# Mutating a minibinder against an archaeal PHP-associated protein

The target is a PHP-associated protein from Archaea, or possibly one domain of it.

Target sequence: MKLLFHTHTYYSKDCLIGIEQFRKKCMQIDVIPIITDHNTIKGALEYRKKYGSRSCIVGEEIMTRQGEIIALYLNKEVKPYLDINETLNLCKKQNAVIIVPHPFDRLRTSKLDYDILKKLKHRMDFIEIHNSRTMYDVDNKRSEHFAKKNNKLTIIGADAHWLMEFKNSIIECKDFDITKRHQFLEAFRSGKVLYTNKKSSIIVHALTKIVKIFKLNKLISKK

Starting binder sequence: MPLTKDESKRAMAAIIDRLEELARIYARLRRAGIDDPALRREIRRLFRELSSLDIQFYRDHGIDYDPDDFRDADAIIADLARRARRAR

The two are predicted to dock like this:
């Protein structure tokens, strides 16, 4: 099976992708998406409701007071802008999988504070070792070194806000039941996952900023 | 004389920062009901410059980008320009 980790829908303030457009692209490239909208699970829940329980993995990219984390296998949305210890406790109550996105991206003001990452690394399951939107290769290499040094599971993510980015981060693995958290973990623990990633075009950063600055996702979704 | 990968990335990052700055100013003006054609033209000029550098980066180094993304980006830029002009 092929997985696409770290994706957004129009439920994120910086993304315009509708759920049907999202589905059509995923079917075209034969991937199961892991949907991680900013501060909501609504996009993932709408997708799963339309296309079935085996169509996606439900996740949230959660802003905490110390920076972003990603939680997978949520049944209930986690409120943003809490202290990270409180956020992690709420995720633990749901048995969520915790992923640290783009931890060393020098251009991401949203990344988790390094001192907090060091202190709380025992509460993290995965490190995103490649983010397709990270401009500097060495920043992705630092993420990989951190994961290896601390015996963390690794994952690659597209951080896709546009359909053209969906092909930039492909995870190939042995088939498993994506509804089962433990099978997800075992698939990645096996070391038999194959990562294929490409950088996104640098222009996507400007496009995403325009969507967010002008709040274009809200104007389109209400019309 | 092609730019190195790092030189290209720095040049494009600088344009992105300038675009963000000008877009925030334009968004404030639009909320006040003001259209500033000179600012709108400068934002468009910067997008054209960024697109040109992005294409050149692909041509010079190839390995980082999918060539089909440039066609999609041009269409997206045009659509966002229309939406931003109509935004309040």
């Amino acid at each position: 099976m092929k997985l696409l980790f770290h994706t957004h829908t129009y439920y994120s303030k910086d993304c315009l992708i509708g759920i049907e457009q999202f589905r059509k692209k995923c079917m075209q490239i034969d991937v199961i998406p892991i949907i991680t909208d900013h501060n909501t699970i609504k996009g993932a829940l709408e997708y799963r409701k339309k296309y079935g329980s085996r169509s996606c993995i439900v996740g949230e990219e959660i802003m905490t007071r110390q920076g972003e984390i990603i939680a997978l296998y949520l049944n209930k949305e986690v409120k943003p802008y809490l202290d990270i210890n409180e956020t992690l406790n709420l995720c633990k109550k749901q048995n969520a999988v915790i992923i640290v996105p783009h931890p060393f991206d020098r251009l991401r003001t949203s990344k988790l504070d390094y001192d907090i990452l060091k202190k709380l690394k025992h509460r993290m399951d995965f490190i995103e070792i490649h983010n397709s939107r990270t401009m500097y290769d060495v920043d992705n290499k630092r993420s990989e070194h951190f994961a290896k040094k601390n015996n963390k599971l690794t994952i690659i993510g597209a951080d896709a806000h546009w359909l053209m980015e969906f092909k930039n981060s492909i995870i190939e693995c042995k088939d498993f039941d994506i509804t089962k958290r433990h099978q997800f973990l075992e698939a990645f623990r096996s070391g038999k996952v194959l990562y294929t990633n490409k950088k996104s075009s640098i222009i996507v950063h400007a496009l995403t900023k325009i969507v967010k600055i002008f709040k274009l996702n809200k104007l389109i979704s209400k019309k | 004389m092609p730019l190195t990968k790092d030189e290209s990335k720095r040049a494009m990052a600088a344009i992105i920062d300038r675009l963000e700055e000008l877009a925030r100013i334009y968004a404030r003006l639009r909320r006040a009901g003001i259209d500033d054609p000179a600012l709108r033209r400068e934002i468009r000029r910067l997008f054209r410059e960024l697109s040109s550098l992005d294409i050149q980066f692909y041509r010079d180094h190839g390995i980082d980008y999918d060539p089909d993304d440039f066609r999609d980006a041009d269409a997206i830029i045009a659509d966002l320009a229309r939406r931003a002009r109509r935004a309040r």

All structures and changes in binding described here were computed, and none was measured.

## Along the target helix from Ile203 to Phe214

The first mutant changed the binder's arginine 24 to methionine (helix 1) and phenylalanine 47 to tryptophan (helix 2), and predicted binding was greatly reduced. Met24 kept the arginine's contact with target Ile213. Phe47 had rested against target Ala206, Leu207 and Ile210, whereas Trp47 lay against Ile203 and Leu207. Binder Ala23 and Ala27 also lost their contacts, so the larger ring may have shifted the helices, although either mutation could be responsible.

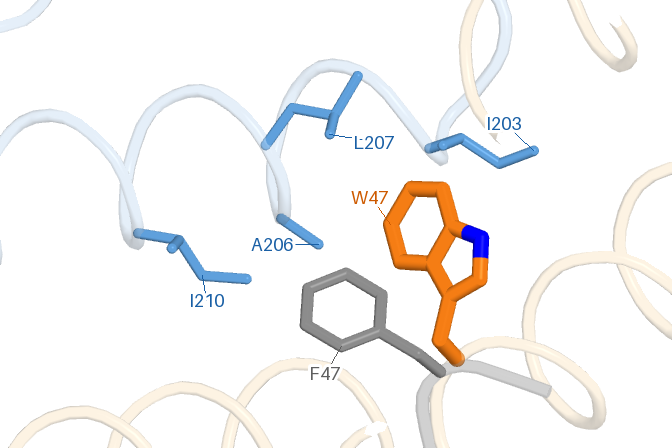
Phenylalanine 47 to tryptophan, with the old side chain in gray, the new one in orange and target Ile203, Ala206, Leu207 and Ile210 in blue. Dashes in these pictures mark polar contacts in a single prediction; a bond that most other predictions lack is treated as absent in the text.

Leucine 50 to isoleucine (helix 2) with leucine 80 to phenylalanine (helix 3) gave a large predicted loss. The binder could no longer be placed reliably. Leu50 had touched target Ile203, and Leu80 had sat among target Trp162, Leu207, Ile210 and Val211. Both replacements were hydrophobic, which suggests that shape mattered at one or both sites.

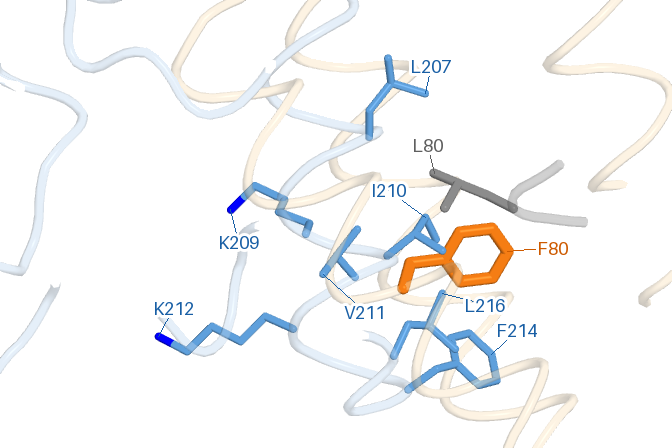
Leucine 80 to phenylalanine, overlaid on the earlier pose, with target Leu207, Ile210, Val211 and Phe214.

The calculation disfavored alanine 27 to valine (helix 1) combined with isoleucine 77 to alanine (helix 3). Val27 kept target Phe214 and also reached Ile213. Ile77 had grazed target Ile203 and Leu207, and Ala77 grazed only Leu207. The contacts do not clearly explain the loss, though shrinking residue 77 may have left a gap.

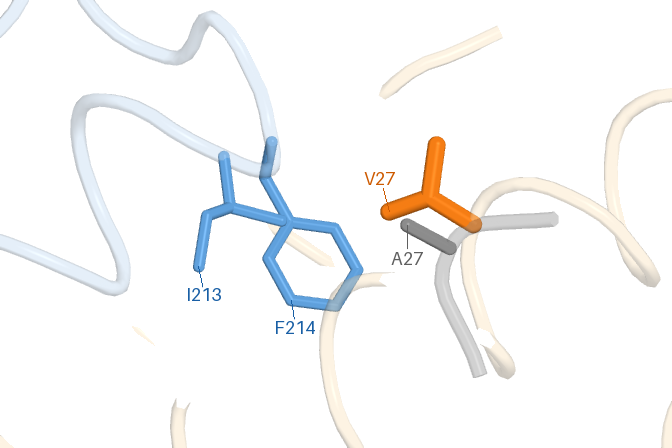
Alanine 27 to valine beside target Ile213 and Phe214.

## The binder's loop and third helix

Predicted affinity fell sharply with aspartate 69 to glutamate and isoleucine 76 to leucine, both in helix 3. Glu69 retained the contact with target Met164 and the salt bridge to Lys167, and added a bridge to Lys198 and a hydrogen bond to the Ser201 backbone. Leu76 kept target Trp162 but lost Leu207. Perhaps exposed polar contacts, which compete with water, could not repay poorer hydrophobic packing.

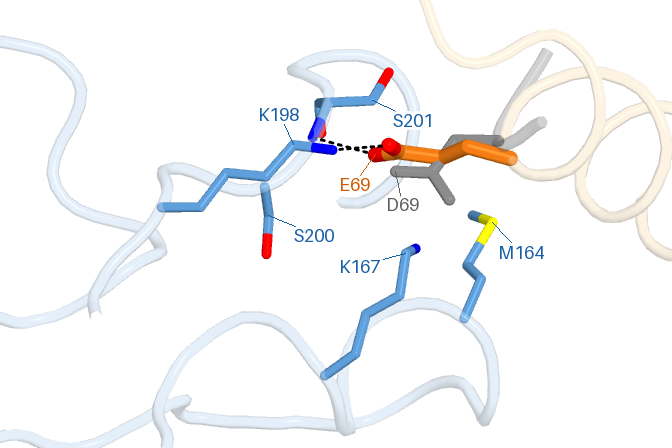
Aspartate 69 to glutamate with target Met164, Lys167, Lys198 and Ser201.

Also in helix 3, alanine 73 to leucine plus arginine 83 to histidine was predicted to be strongly deleterious. Leu73 pressed against target Met164 and Ile203, which alanine had only skimmed, and His83 preserved the contact with target Leu216. Binder Leu80, however, lost target Val211. The added bulk may have propped the helix away from the surface.

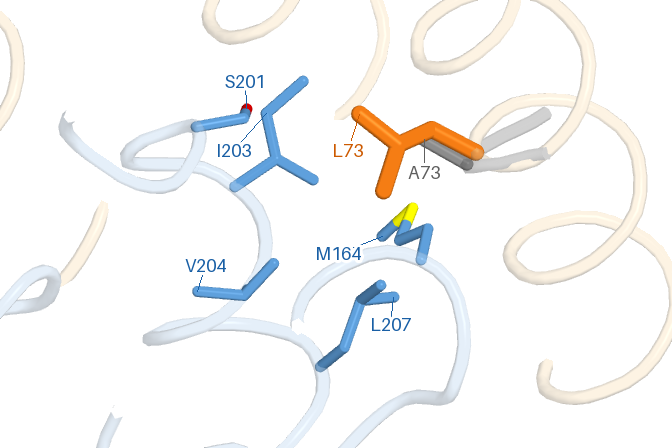
Alanine 73 to leucine near target Met164, Ile203 and Leu207.

Tyrosine 65 to phenylalanine, in the loop before helix 3, together with aspartate 69 to glutamate, produced a large predicted loss. Tyr65 had leaned on target Ser201, but without its hydroxyl the ring found no lasting partner. This time Glu69 touched only target Met164, with no bridge to Lys167, so its earlier polar contacts seem to have depended on context.

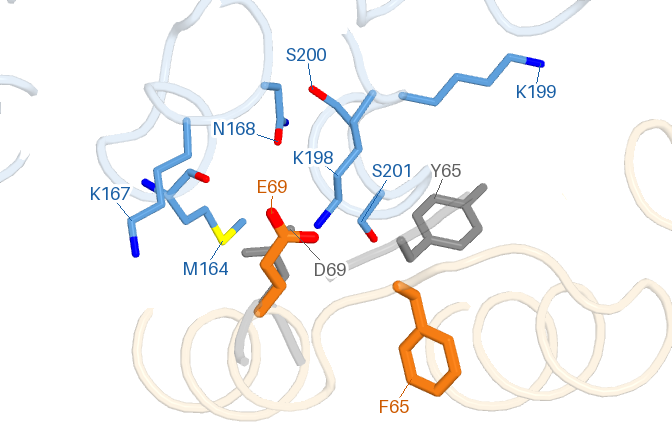
Tyrosine 65 to phenylalanine and aspartate 69 to glutamate, with target Met164, Lys167 and Ser201.

With aspartate 64 to glycine in the same loop and aspartate 69 to tyrosine, predicted binding was reduced. Neither version of residue 64 engaged the target consistently. Tyr69 lay against target Met164, Ser201 and Val204 and hydrogen-bonded to the Ser201 backbone, but an uncharged ring could not keep the Lys167 salt bridge. That loss, or a floppier loop, may have outweighed the new packing.

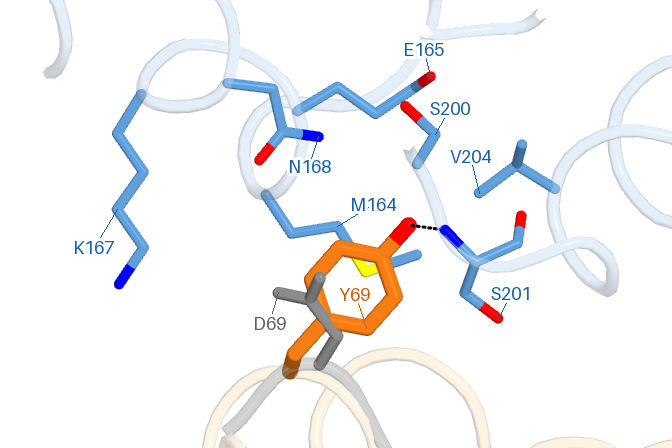
Aspartate 69 to tyrosine among target Met164, Lys167, Ser201 and Val204.

## Binder helix 2 and target Ser201 to Ile203

Serine 51 to methionine and tyrosine 58 to methionine, both in helix 2, improved predicted binding. Ser51 had only brushed target Ile203, whereas Met51 settled against it, plausibly because a long, flexible, nonpolar chain suits an isoleucine better than a small hydroxyl does. Met58 reached target Ser201, where Tyr58 had had no regular partner. Their separate contributions were unknown, and both were carried forward as the current lead.

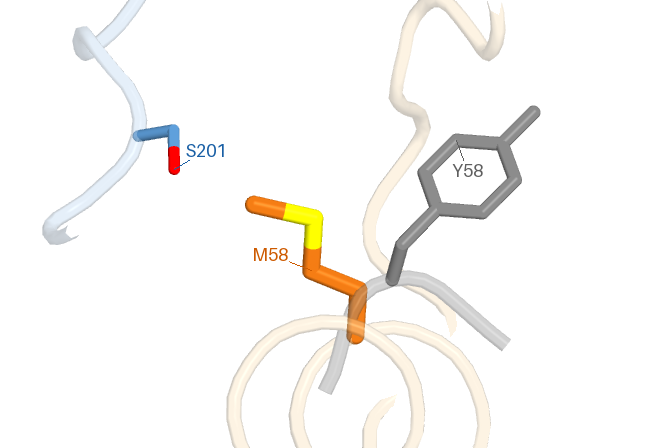
Tyrosine 58 to methionine beside target Ser201.

On that background, aspartate 54 to glutamate (helix 2) with isoleucine 77 to phenylalanine (helix 3) gave a predicted gain. Glu54 kept the hydrogen bond to target Ser201 and the contact with Ile202, and added a hydrogen bond to the Ile202 backbone. Its extra methylene probably let it reach the free amides at the start of the target helix, a good site for a carboxylate.

Phe77 met target Ile210, which binder Phe47 gave up, while Ile77 had merely grazed Leu207. Binder helix 1 also picked up target Asn217 and Leu219. Either mutation could have driven the gain, and both joined the methionines in the current lead.

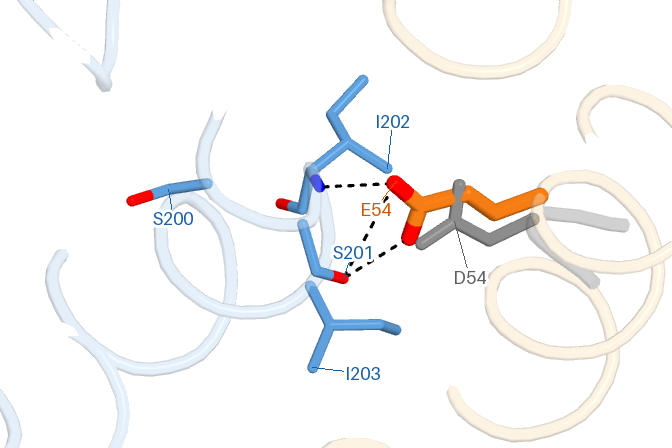
Aspartate 54 to glutamate with target Ser201, Ile202 and Ile203.

## Binder helix 1 and the surface around target Lys209

Against this lead, isoleucine 16 to leucine (helix 1) with isoleucine 76 to aspartate (helix 3) was predicted to be deleterious. Leu16 added target His205 and Ala206 to the existing contacts with Ile202 and Lys209. Asp76 stayed against target Trp162 and Leu207, putting a charge on a nonpolar patch, which was probably costly. The recent contacts with target Asn217 and Leu219 also disappeared.

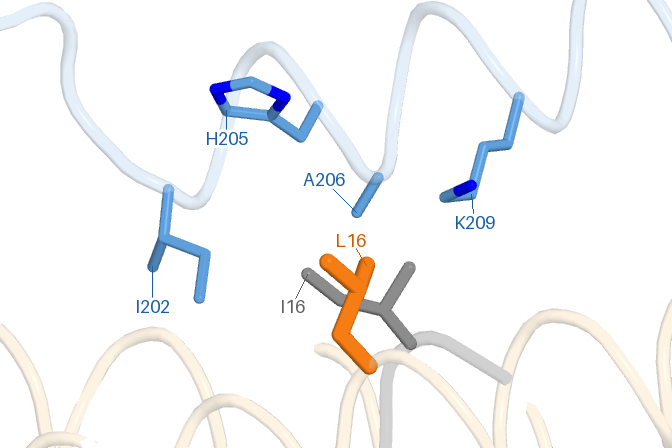
Isoleucine 16 to leucine with target Ile202, His205, Ala206 and Lys209.

Leucine 19 to glycine and glutamate 20 to arginine, neighbors in helix 1, greatly reduced predicted binding. No dependable arrangement of the complex emerged. Glu20 had formed a salt bridge with target Lys209, where arginine would be expected to repel. Leu19 had only skimmed target Ala206, but glycine could have destabilized the binder's helix.

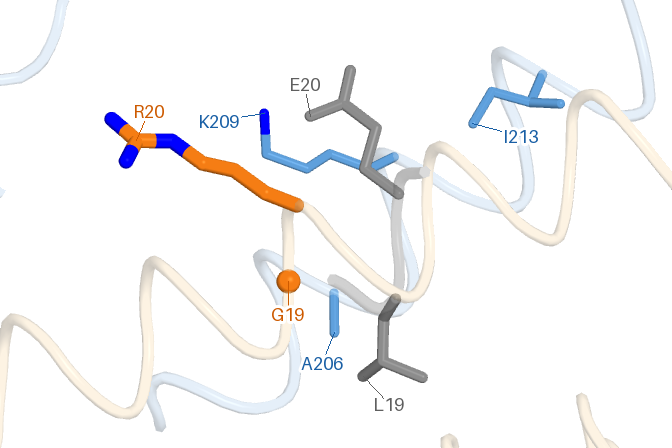
Leucine 19 to glycine and glutamate 20 to arginine, overlaid on the earlier pose, with target Ala206, Lys209 and Ile213.

The calculation strongly disfavored leucine 19 to glutamine with phenylalanine 77 to tyrosine. The binding geometry was again uncertain. Both mutations brought polar groups toward nonpolar target residues, Ala206 and Ile210 respectively. Given how lightly Leu19 touched the target, it may have served mainly to support the binder's own core.

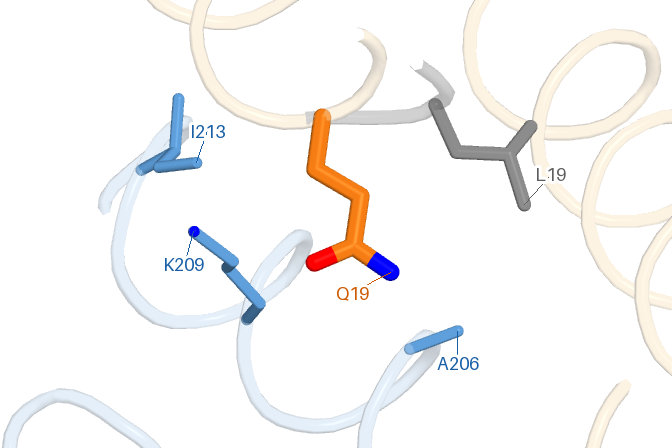
Leucine 19 to glutamine near target Ala206, Lys209 and Ile213.

## Around target Ile203 and Leu207

Aspartate 66 to glutamate (loop) with alanine 73 to arginine (helix 3) brought a steep predicted loss. There was no trustworthy model of the complex. In the current lead, Asp66 made only slight contact with target Lys167, and Ala73 sat close to target Met164, Ile203 and Leu207. A long, charged arginine would seem a poor fit for that small hydrophobic space.

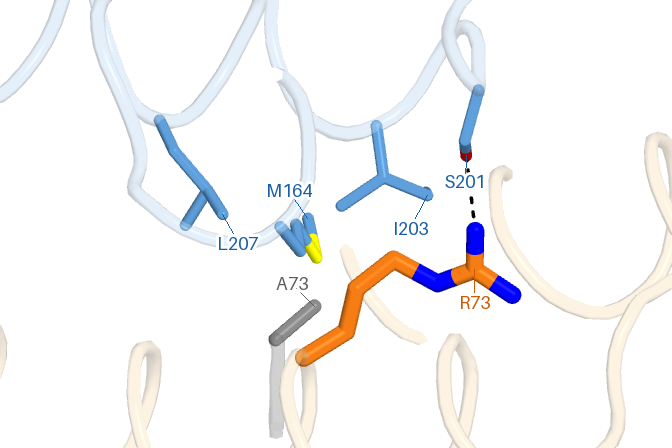
Alanine 73 to arginine with target Met164, Ile203 and Leu207.

For leucine 50 to lysine with alanine 73 to valine, predicted affinity fell a long way. The binder's position was left unresolved. Leu50 had covered target Ile202 and Ile203, where lysine would risk burying a charge. Valine, like the leucine and arginine tried at 73, may have been too large, though none was tested alone.

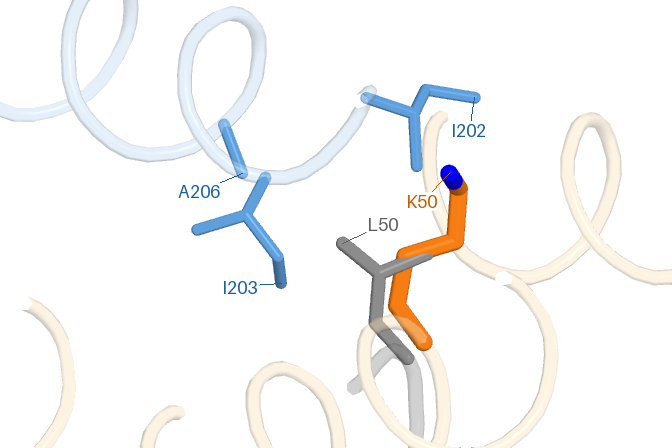
Leucine 50 to lysine, overlaid on the earlier pose, with target Ile202, Ile203 and Ala206.

Leucine 50 to phenylalanine with leucine 80 to lysine was predicted to be highly deleterious. This mutant also lacked a well-defined binding mode. Phe50 may have crowded target Ile202 and Ile203, while Lys80 put a charge where leucine had met target Val211. Both mutants altering Leu80 also altered Leu50, so their effects could not be separated.

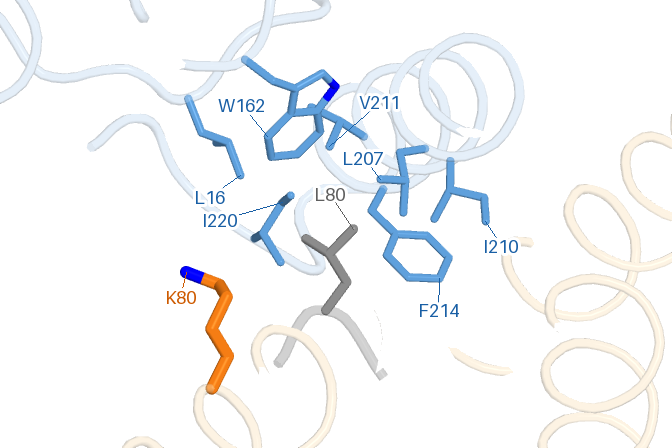
Leucine 80 to lysine, overlaid on the earlier pose, with target Trp162, Leu207, Ile210 and Val211.

## What this target wants from a binder

The best design carried serine 51 to methionine, aspartate 54 to glutamate, tyrosine 58 to methionine and isoleucine 77 to phenylalanine. Its predicted binding was greatly improved over the start, and its interface was modelled with confidence, although Met58 no longer made a clear target contact.

Final binder sequence: MPLTKDESKRAMAAIIDRLEELARIYARLRRAGIDDPALRREIRRLFRELMSLEIQFMRDHGIDYDPDDFRDADAIFADLARRARRAR

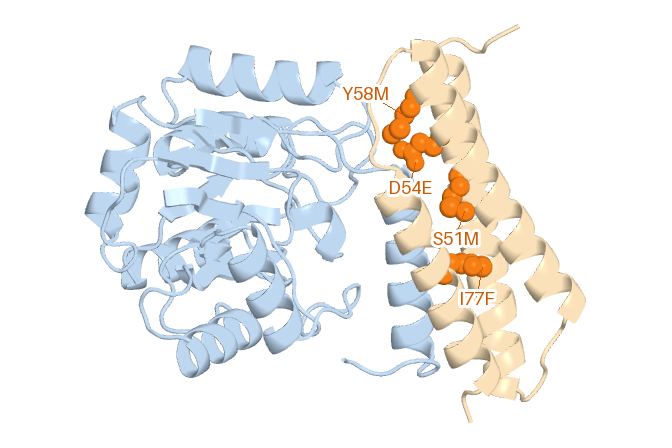
The final complex, with the target in pale blue, the binder in pale orange and the side chains that differ from the start as orange spheres.

The predictions favor closely fitted nonpolar side chains along the target helix. Binder Phe47, Leu50, Met51 and Phe70 gathered around target Ile203, while Ile76 covered Trp162 and Leu207, Phe77 met Ile210, Leu80 met Val211 and Tyr26 met Phe214. Around this core, the calculations favor acidic binder residues: Glu20 opposite target Lys209, Asp69 opposite Lys167, and Glu54 at Ser201 and the Ile202 backbone.

Because mutations always came in pairs, the cautions are inferences. The predictions argue against charges at binder positions 50, 76 and 80, anything larger than alanine at 73, loss of the leucine at 19, and charge reversal at 20. Even conservative swaps at 47, 50, 76 and 80 appeared in disfavored mutants, so the calculations seem to favor exact shape over added bulk or extra contacts.